The binder covers a largely helical surface of a GYD domain-containing protein from a Verrucomicrobiota bacterium, where charged side chains surround a small hydrophobic patch beside a leucine-bearing loop. It is a 124-residue nanobody that makes contact mainly through CDR2 and CDR3. All structures and binding outcomes here are computed rather than measured.

Target sequence: MPTFIMLTKIAPSFTRELLTVEELGREIGVRVRAHCPSVKWTAHYAILGPYDFMDIFEAKDQAEASEVALITSTVGGATTETWGGLPYEKFVEVAKDAAKP

Starting binder: QVQLQESGGGLVQAGGSLRLSCATSTHLRSNDIMAWFRQAPGKEREFVAVLIVRGDVTDYANSVKNRFTISRDNAKNTVYLQMNSLKPEDTAVYYCAAGSDGVLIRRVRAWANWGQGTQVTVSS

In silico complex, binder last:
């Protein structure tokens, strides 16, 4: 399955006024399990910098990955940026094929 | 709107079990989300358990995880809360709530459809 990298910025006022960070993560997680059953989370980090979290996941296709991002932004009161990722080993295979005469 | 009726509350000794029922006036559909909340005297209503009908996905408050189980019976239009290993701190009025896709599950104000509640009392 394709790999995606999602960066999430949670609004500070949303977390303090409505849900804790832990509760918000569970709200998002339960909805992703219900709506996006093919998703496999491979990494989850709290990060330093302009974003608060980085998640790496596999999804069936771009539509499913888009739904993950929409759930996260809608439920979480968050902004997201999602990247398509190609595992480096796969990129090397593509590069070798492109170099063939 | 959907009508909700809780039943199965009562008095039980610590360590005991109860099963609460929430009868719904309409059939549960894939967009439906059902929850149990509880309110102890002098405290705010708090989240207990949720069932998202799509895929039968469930979640629980940390205080009840591994002791309580939410489930449903589509033929009976009923949602259950199985409560095991009950503790005195579980004493509360238990409310069934119904919502649709998009509610913030843990936010009481996000839920518009509530039952009347059923009292659970756990004696030490």
């Amino acid at each position: 399955m394709p790999t995606f990298i999602m960066l999430t910025k949670i609004a500070p006022s949303f977390t303090r006024e409505l849900l804790t960070v832990e509760e918000l993560g569970r709200e998002i997680g339960v909805r992703v399990r219900a709506h996006c059953p093919s998703v496999k989370w491979t990494a989850h980090y709290a990060i330093l910098g302009p974003y608060d979290f980085m998640d790496i996941f596999e999804a069936k296709d771009q539509a499913e990955a888009s739904e993950v991002a929409l759930i996260t932004s809608t439920v979480g009161g968050a902004t997201t940026e999602t990247w398509g990722g190609l595992p480096y080993e796969k990129f090397v295979e593509v590069a070798k094929d492109a170099a063939k005469p | 709107q959907v009508q909700l009726q809780e039943s199965g509350g009562g008095l039980v000794q610590a360590g005991g079990s109860l099963r609460l029922s929430c009868a719904t006036s309409t059939h549960l559909r894939s967009n439906d989300i059902m929850a149990w909340f509880r309110q102890a005297p002098g405290k705010e209503r708090e989240f207990v358990a949720v069932l998202i009908v799509r895929g039968d996905v469930t979640d629980y408050a940390n205080s009840v995880k591994n002791r309580f189980t939410i489930s449903r019976d589509n033929a009976k239009n009923t949602v259950y809360l199985q409560m095991n290993s009950l503790k005195p701190e579980d004493t509360a009025v238990y409310y069934c709530a119904a919502g649709s896709d998009g509610v913030l599950i843990r936010r009481v104000r996000a839920w518009a459809n509530w039952g009347q509640g059923t009292q659970v009392t756990v004696s030490s």

Numbering is sequential along each chain and follows no antibody scheme. Substitutions are always in the binder, and each round modifies the current lead, initially the starting design.

## Round 1: I52L + D101E

I52 in CDR2 rests on target V30 and A34, while D101 in CDR3 hydrogen-bonds to target H35. According to the prediction, I52L + D101E makes the binder better at holding the target, and the variant becomes the current lead. L52 meets target V30 and R31, and E101 keeps the H35 bond while adding a backbone hydrogen bond with R31. Either substitution may improve the fit along the helix.

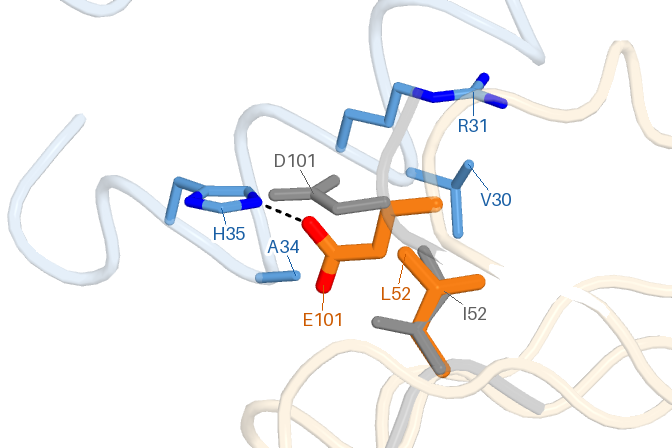
I52L + D101E near target V30, R31, A34 and H35, with old side chains gray, new ones orange and target residues blue. Throughout, dashed lines are the polar contacts of just the one model drawn; only those that persist from model to model count as bonds in the text.

## Round 2: T58N + D59G

In CDR2, T58 makes a backbone hydrogen bond with target R33, and D59 a salt bridge with target R26. The computed binding call for T58N + D59G is a large loss. No reliable pose emerges; losing the carboxylate opposite R26 is a plausible contributor.

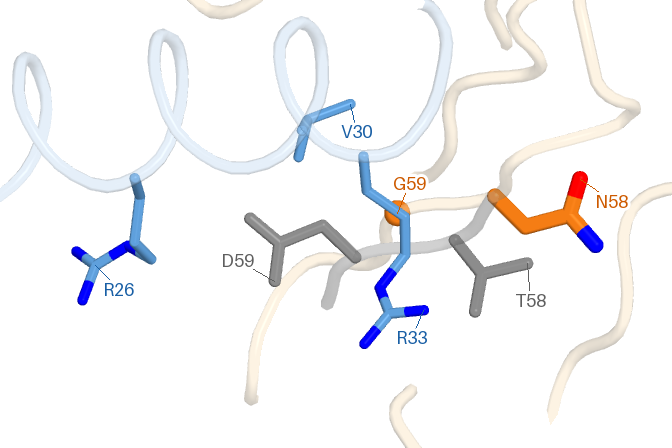
T58N + D59G near target R26, V30 and R33.

## Round 3: R54S + V57Y

R54 in CDR2 lies against target A34 and hydrogen-bonds to H35, while V57 covers target V30, R33 and A34. With R54S + V57Y, the binder is predicted to hold the target far less firmly. Its placement is uncertain, but serine may be too short or tyrosine too bulky.

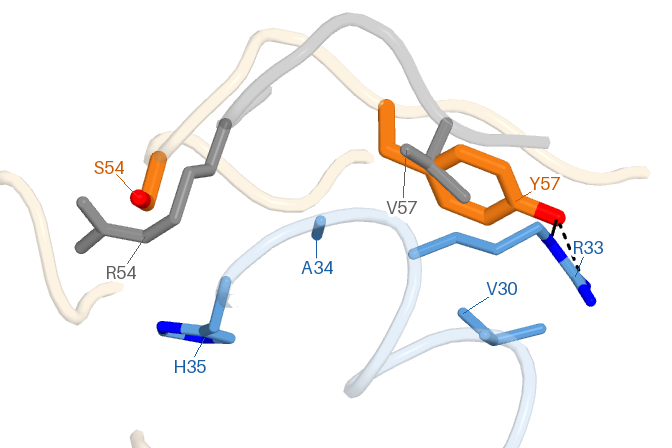
R54S + V57Y beside target V30, R33, A34 and H35.

## Round 4: R54W + E101F

R54 and E101 both hydrogen-bond to target H35. Engineered into the current lead, R54W + E101F greatly loosens predicted binding. There is no dependable structure to inspect, though rigid rings may fit poorly where flexible polar chains sat.

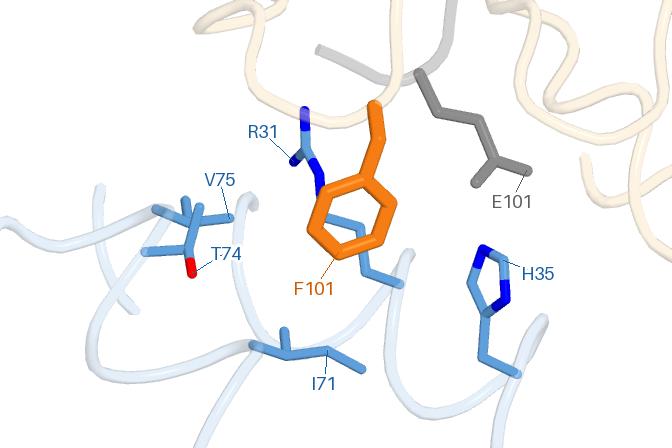
E101F near target R31, H35 and V75.

## Round 5: G102P + L104M

In CDR3, G102 grazes target R31, and L104 brushes target L18, L19, E27, R31 and V75. The predicted outcome for G102P + L104M, against the current lead, is a large loss. P102 gains a backbone hydrogen bond with R31 and M104 settles against target L19, E23 and E27, but binder D59 and Y60 lose their bonds to target R26. A reshaped CDR3 may gain local contact at the expense of the rest of the interface.

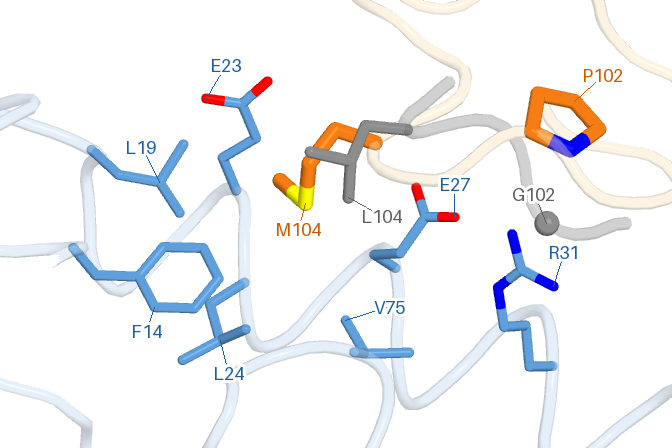
G102P + L104M near target L19, E23, E27 and R31.

## Round 6: I105R + R107K

I105 in CDR3 contacts target E27 through packing and a backbone hydrogen bond. R107 lies on target L18 and L19 and bonds to the L18 backbone. The binder bearing I105R + R107K is expected to stick far worse than the current lead. The pose is unresolved; one possibility is that R105 brings positive charge too near target R31.

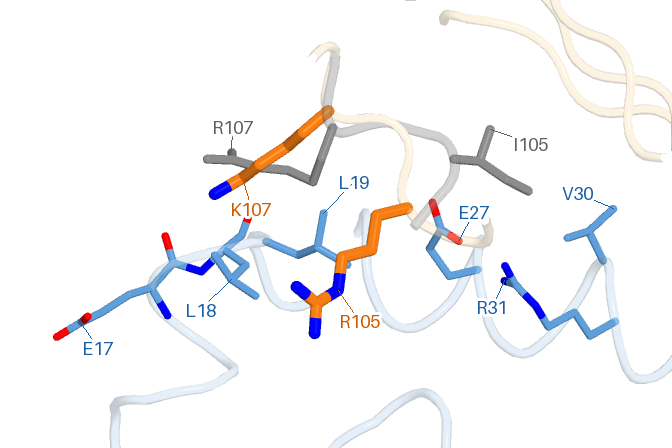
I105R + R107K, laid onto the earlier pose, near target L18, L19, E27 and R31.

## Round 7: L52V + E101V

L52 touches target V30 and R31, and E101 bonds with target R31 and H35. By the prediction, L52V + E101V makes the binder much worse at holding the target. V52 meets target V30 and A34, and V101 keeps only the R31 backbone bond. Shorter reach at 52 or lost polarity at 101 could be responsible.

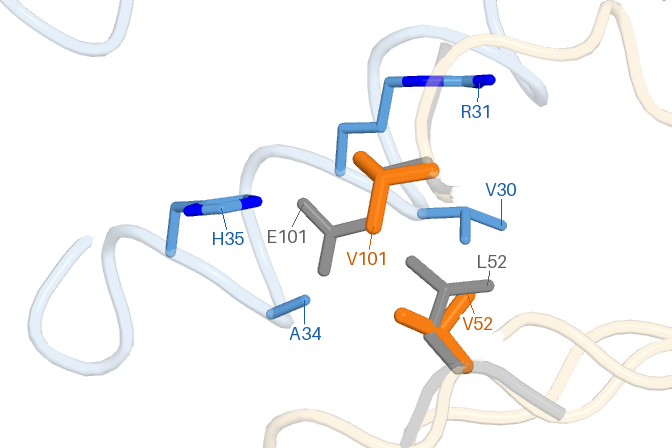
L52V + E101V beside target V30, R31, A34 and H35.

## Round 8: V57D + R106K

V57 covers target V30, R33 and A34. R106 in CDR3 lies along target E23 and R26 and forms a salt bridge with E27. The modelled call for V57D + R106K is a large loss. No trustworthy pose results, but placing a carboxylate on the hydrophobic patch is probably costly.

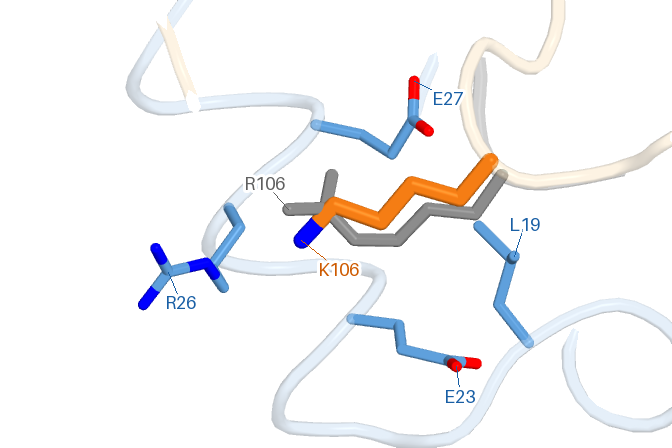
R106K, superimposed on the earlier pose, near target E23, R26 and E27.

## Round 9: L104R + R106Y

L104 only skims the target, while R106 pairs with target E27 but sits near the like-charged R26. With L104R + R106Y, the binder is predicted to hold the target more firmly, and it becomes the current lead.

R104 forms salt bridges with target E17 and E27, rests on L19 and hydrogen-bonds to the V75 backbone. Y106 lies across target E23, R26 and E27, and binder R107 gains a salt bridge with E23. Tyrosine may supply broad packing without repelling R26, although the two substitutions are not tested separately.

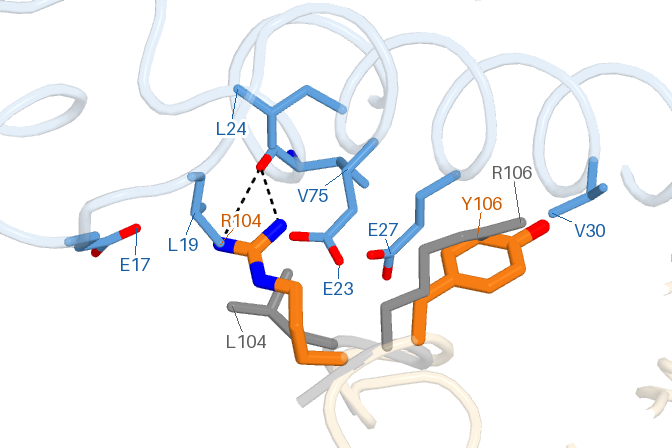
L104R + R106Y near target E17, L19, E23, E27 and V75.

## Round 10: E101K + Y106Q

E101 bonds with target R31 and H35, and Y106 spans target E23, R26 and E27. Relative to the current lead, the computed outcome for E101K + Y106Q is a large loss. K101 keeps only the R31 backbone bond, Q106 hydrogen-bonds to R26 but leaves E27, and binder R104 loses its E27 salt bridge. Repulsion between K101 and R31, or removal of the ring, may explain the decline.

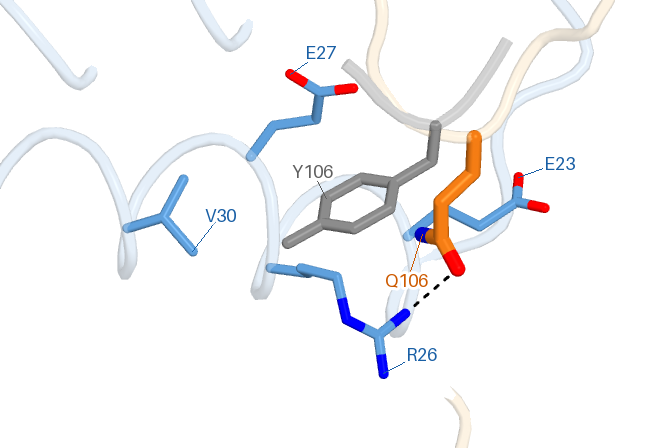
Y106Q beside target E23, R26, E27 and V30.

## Round 11: L52R + R54T

L52 now sits on target V30, R31 and A34, and R54 on target A34 and H35. The binder bearing L52R + R54T is predicted to stick far worse than the current lead. It cannot be placed reliably; arginine probably suits a nonpolar site beside R31 poorly.

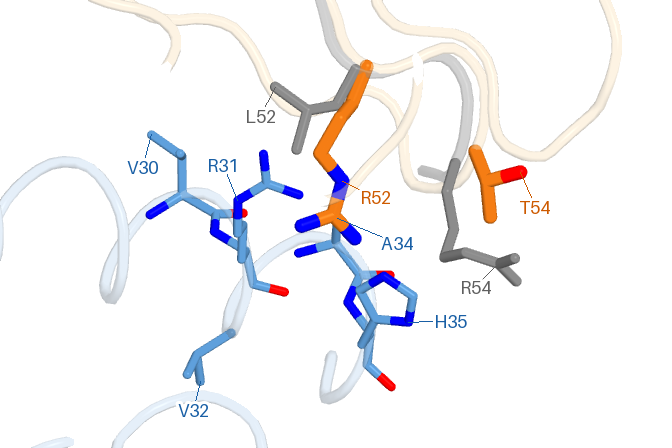
L52R + R54T, laid onto the earlier pose, near target V30, R31, A34 and H35.

## Round 12: R104I + R107E

R104 pairs with target E17 and E27, and R107 with target E23. Introduced into the current lead, R104I + R107E roughly preserves predicted binding and is not carried forward. I104 rests on target L19, E107 grazes L18 and L19, and binder I105 regains a backbone bond with E27 lost in round 9. The salt bridges thus appear dispensable, perhaps because pairing exposed charges scarcely repays the cost of displacing water.

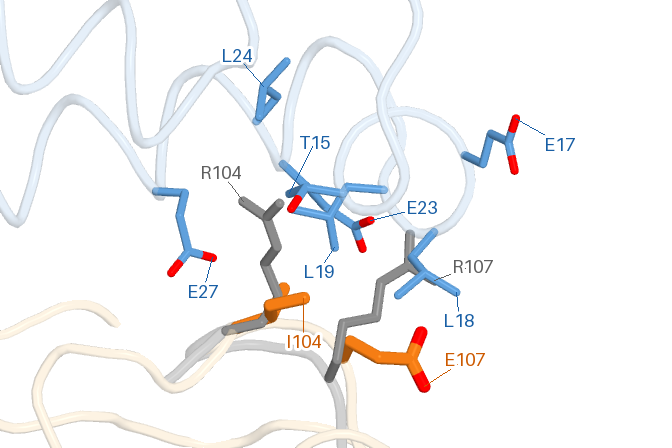
R104I + R107E near target E17, L18, L19, E23 and E27.

## Round 13: I33D + V103Q

Binder I33, in CDR1, lightly touches target R31, with which V103 makes a backbone hydrogen bond. According to the prediction, I33D + V103Q makes the binder far worse at holding the target. D33 finds no stable contact, Q103 moves onto target V75, and binder V57 and D59 lose contact with target V30. A shift that lifts CDR2 may underlie the loss.

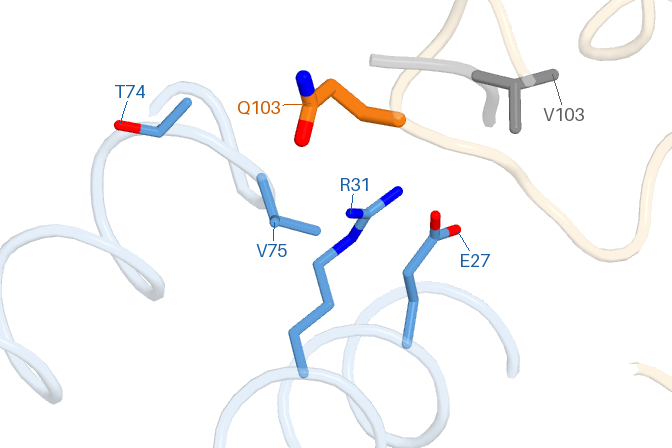
V103Q, with the old binder laid onto the new pose, near target E27, R31, T74 and V75.

## Round 14: I105V + Y106R

I105 and Y106 both lie against target E27, with the ring also covering E23 and R26. The predicted call for I105V + Y106R is a large loss. Without a credible pose, reduced packing and renewed repulsion from R26 remain tentative explanations.

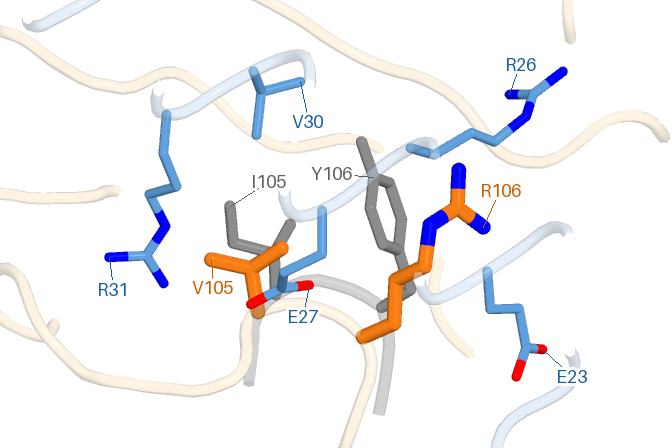
I105V + Y106R near target E23, R26 and E27.

## Round 15: R54K + E101N

R54 and E101 each hydrogen-bond to target H35. With R54K + E101N, the binder is expected to hold the target about as firmly, and the current lead stays. K54 still lies on target A34 and H35, while N101 keeps the backbone bond with target R31 and adds another hydrogen bond to it. Both H35 bonds disappear, which suggests that they are replaceable.

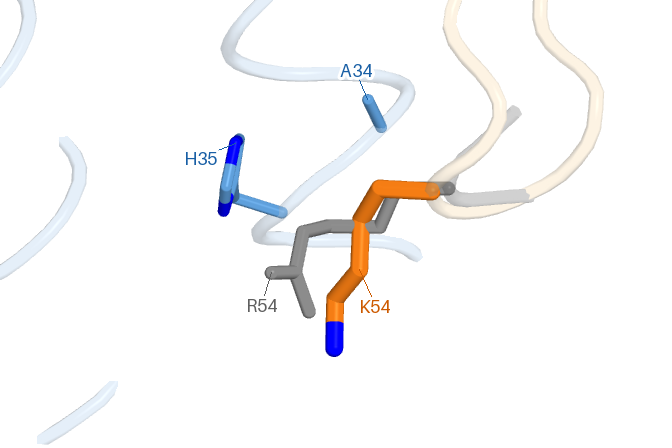
R54K beside target A34 and H35.

## Round 16: V57N + D59W

V57 and D59 both touch target V30, and D59 pairs with target R26. Built into the current lead, V57N + D59W sharply loosens modelled binding. The geometry is uncertain, but the pair removes both a hydrophobic side chain and the charge partner of R26, either of which may matter.

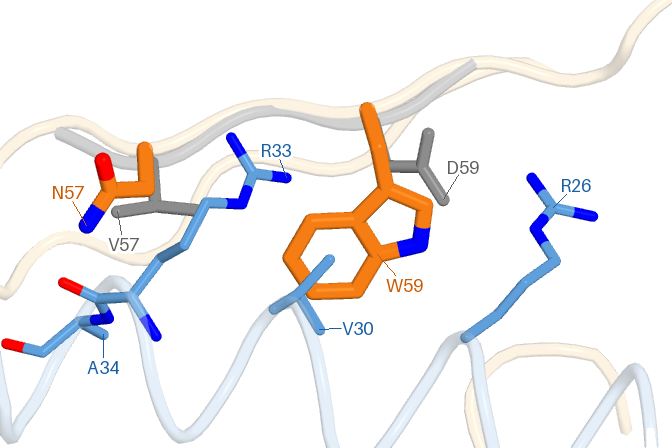
V57N + D59W, superimposed on the earlier pose, near target R26, V30, R33 and A34.

## Round 17: D59G + Y106W

D59 and Y106 both engage target R26, by salt bridge and packing respectively. The predicted outcome for D59G + Y106W, compared with the current lead, is a large loss, and no convincing pose emerges. Every variant lacking D59 fares similarly, so tryptophan need not be the cause.

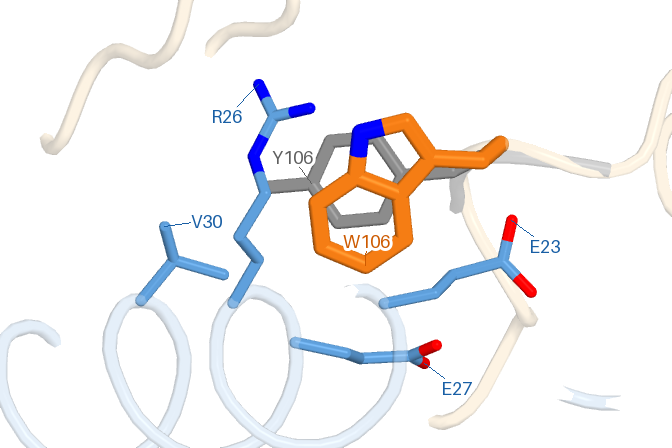
Y106W, laid onto the earlier pose, near target E23, R26, E27 and V30.

## What the predictions favor

The best design comes from round 9 and carries I52L + D101E + L104R + R106Y. It is predicted to bind far better than the start, with moderate confidence in the modelled interface.

Final binder: QVQLQESGGGLVQAGGSLRLSCATSTHLRSNDIMAWFRQAPGKEREFVAVLLVRGDVTDYANSVKNRFTISRDNAKNTVYLQMNSLKPEDTAVYYCAAGSEGVRIYRVRAWANWGQGTQVTVSS

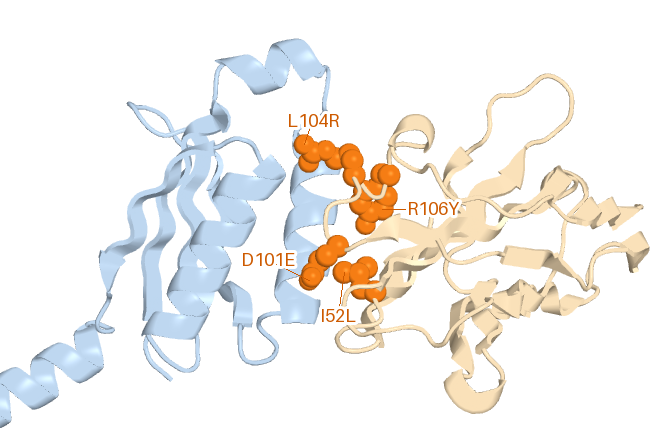
The final complex, with the target pale blue, the binder pale orange and side chains that differ from the start as orange spheres.

Because substitutions come in pairs, preferences at single positions are inferences. In CDR2, the predictions favor aliphatic L52 and V57 over target V30 and A34, a long arginine or lysine at 54 beside target H35, and acidic D59 opposite target R26. In CDR3, they favor polar glutamate or asparagine at 101 near target R31, with I105 and aromatic Y106 against target E27. Positions 104 and 107 accept either two arginines or isoleucine with glutamate.

The predictions disfavor charge on the hydrophobic patch, loss of D59, hydrophobic or positive side chains at 101, and changes that gain CDR3 contacts while drawing CDR2 away from target R26 or V30.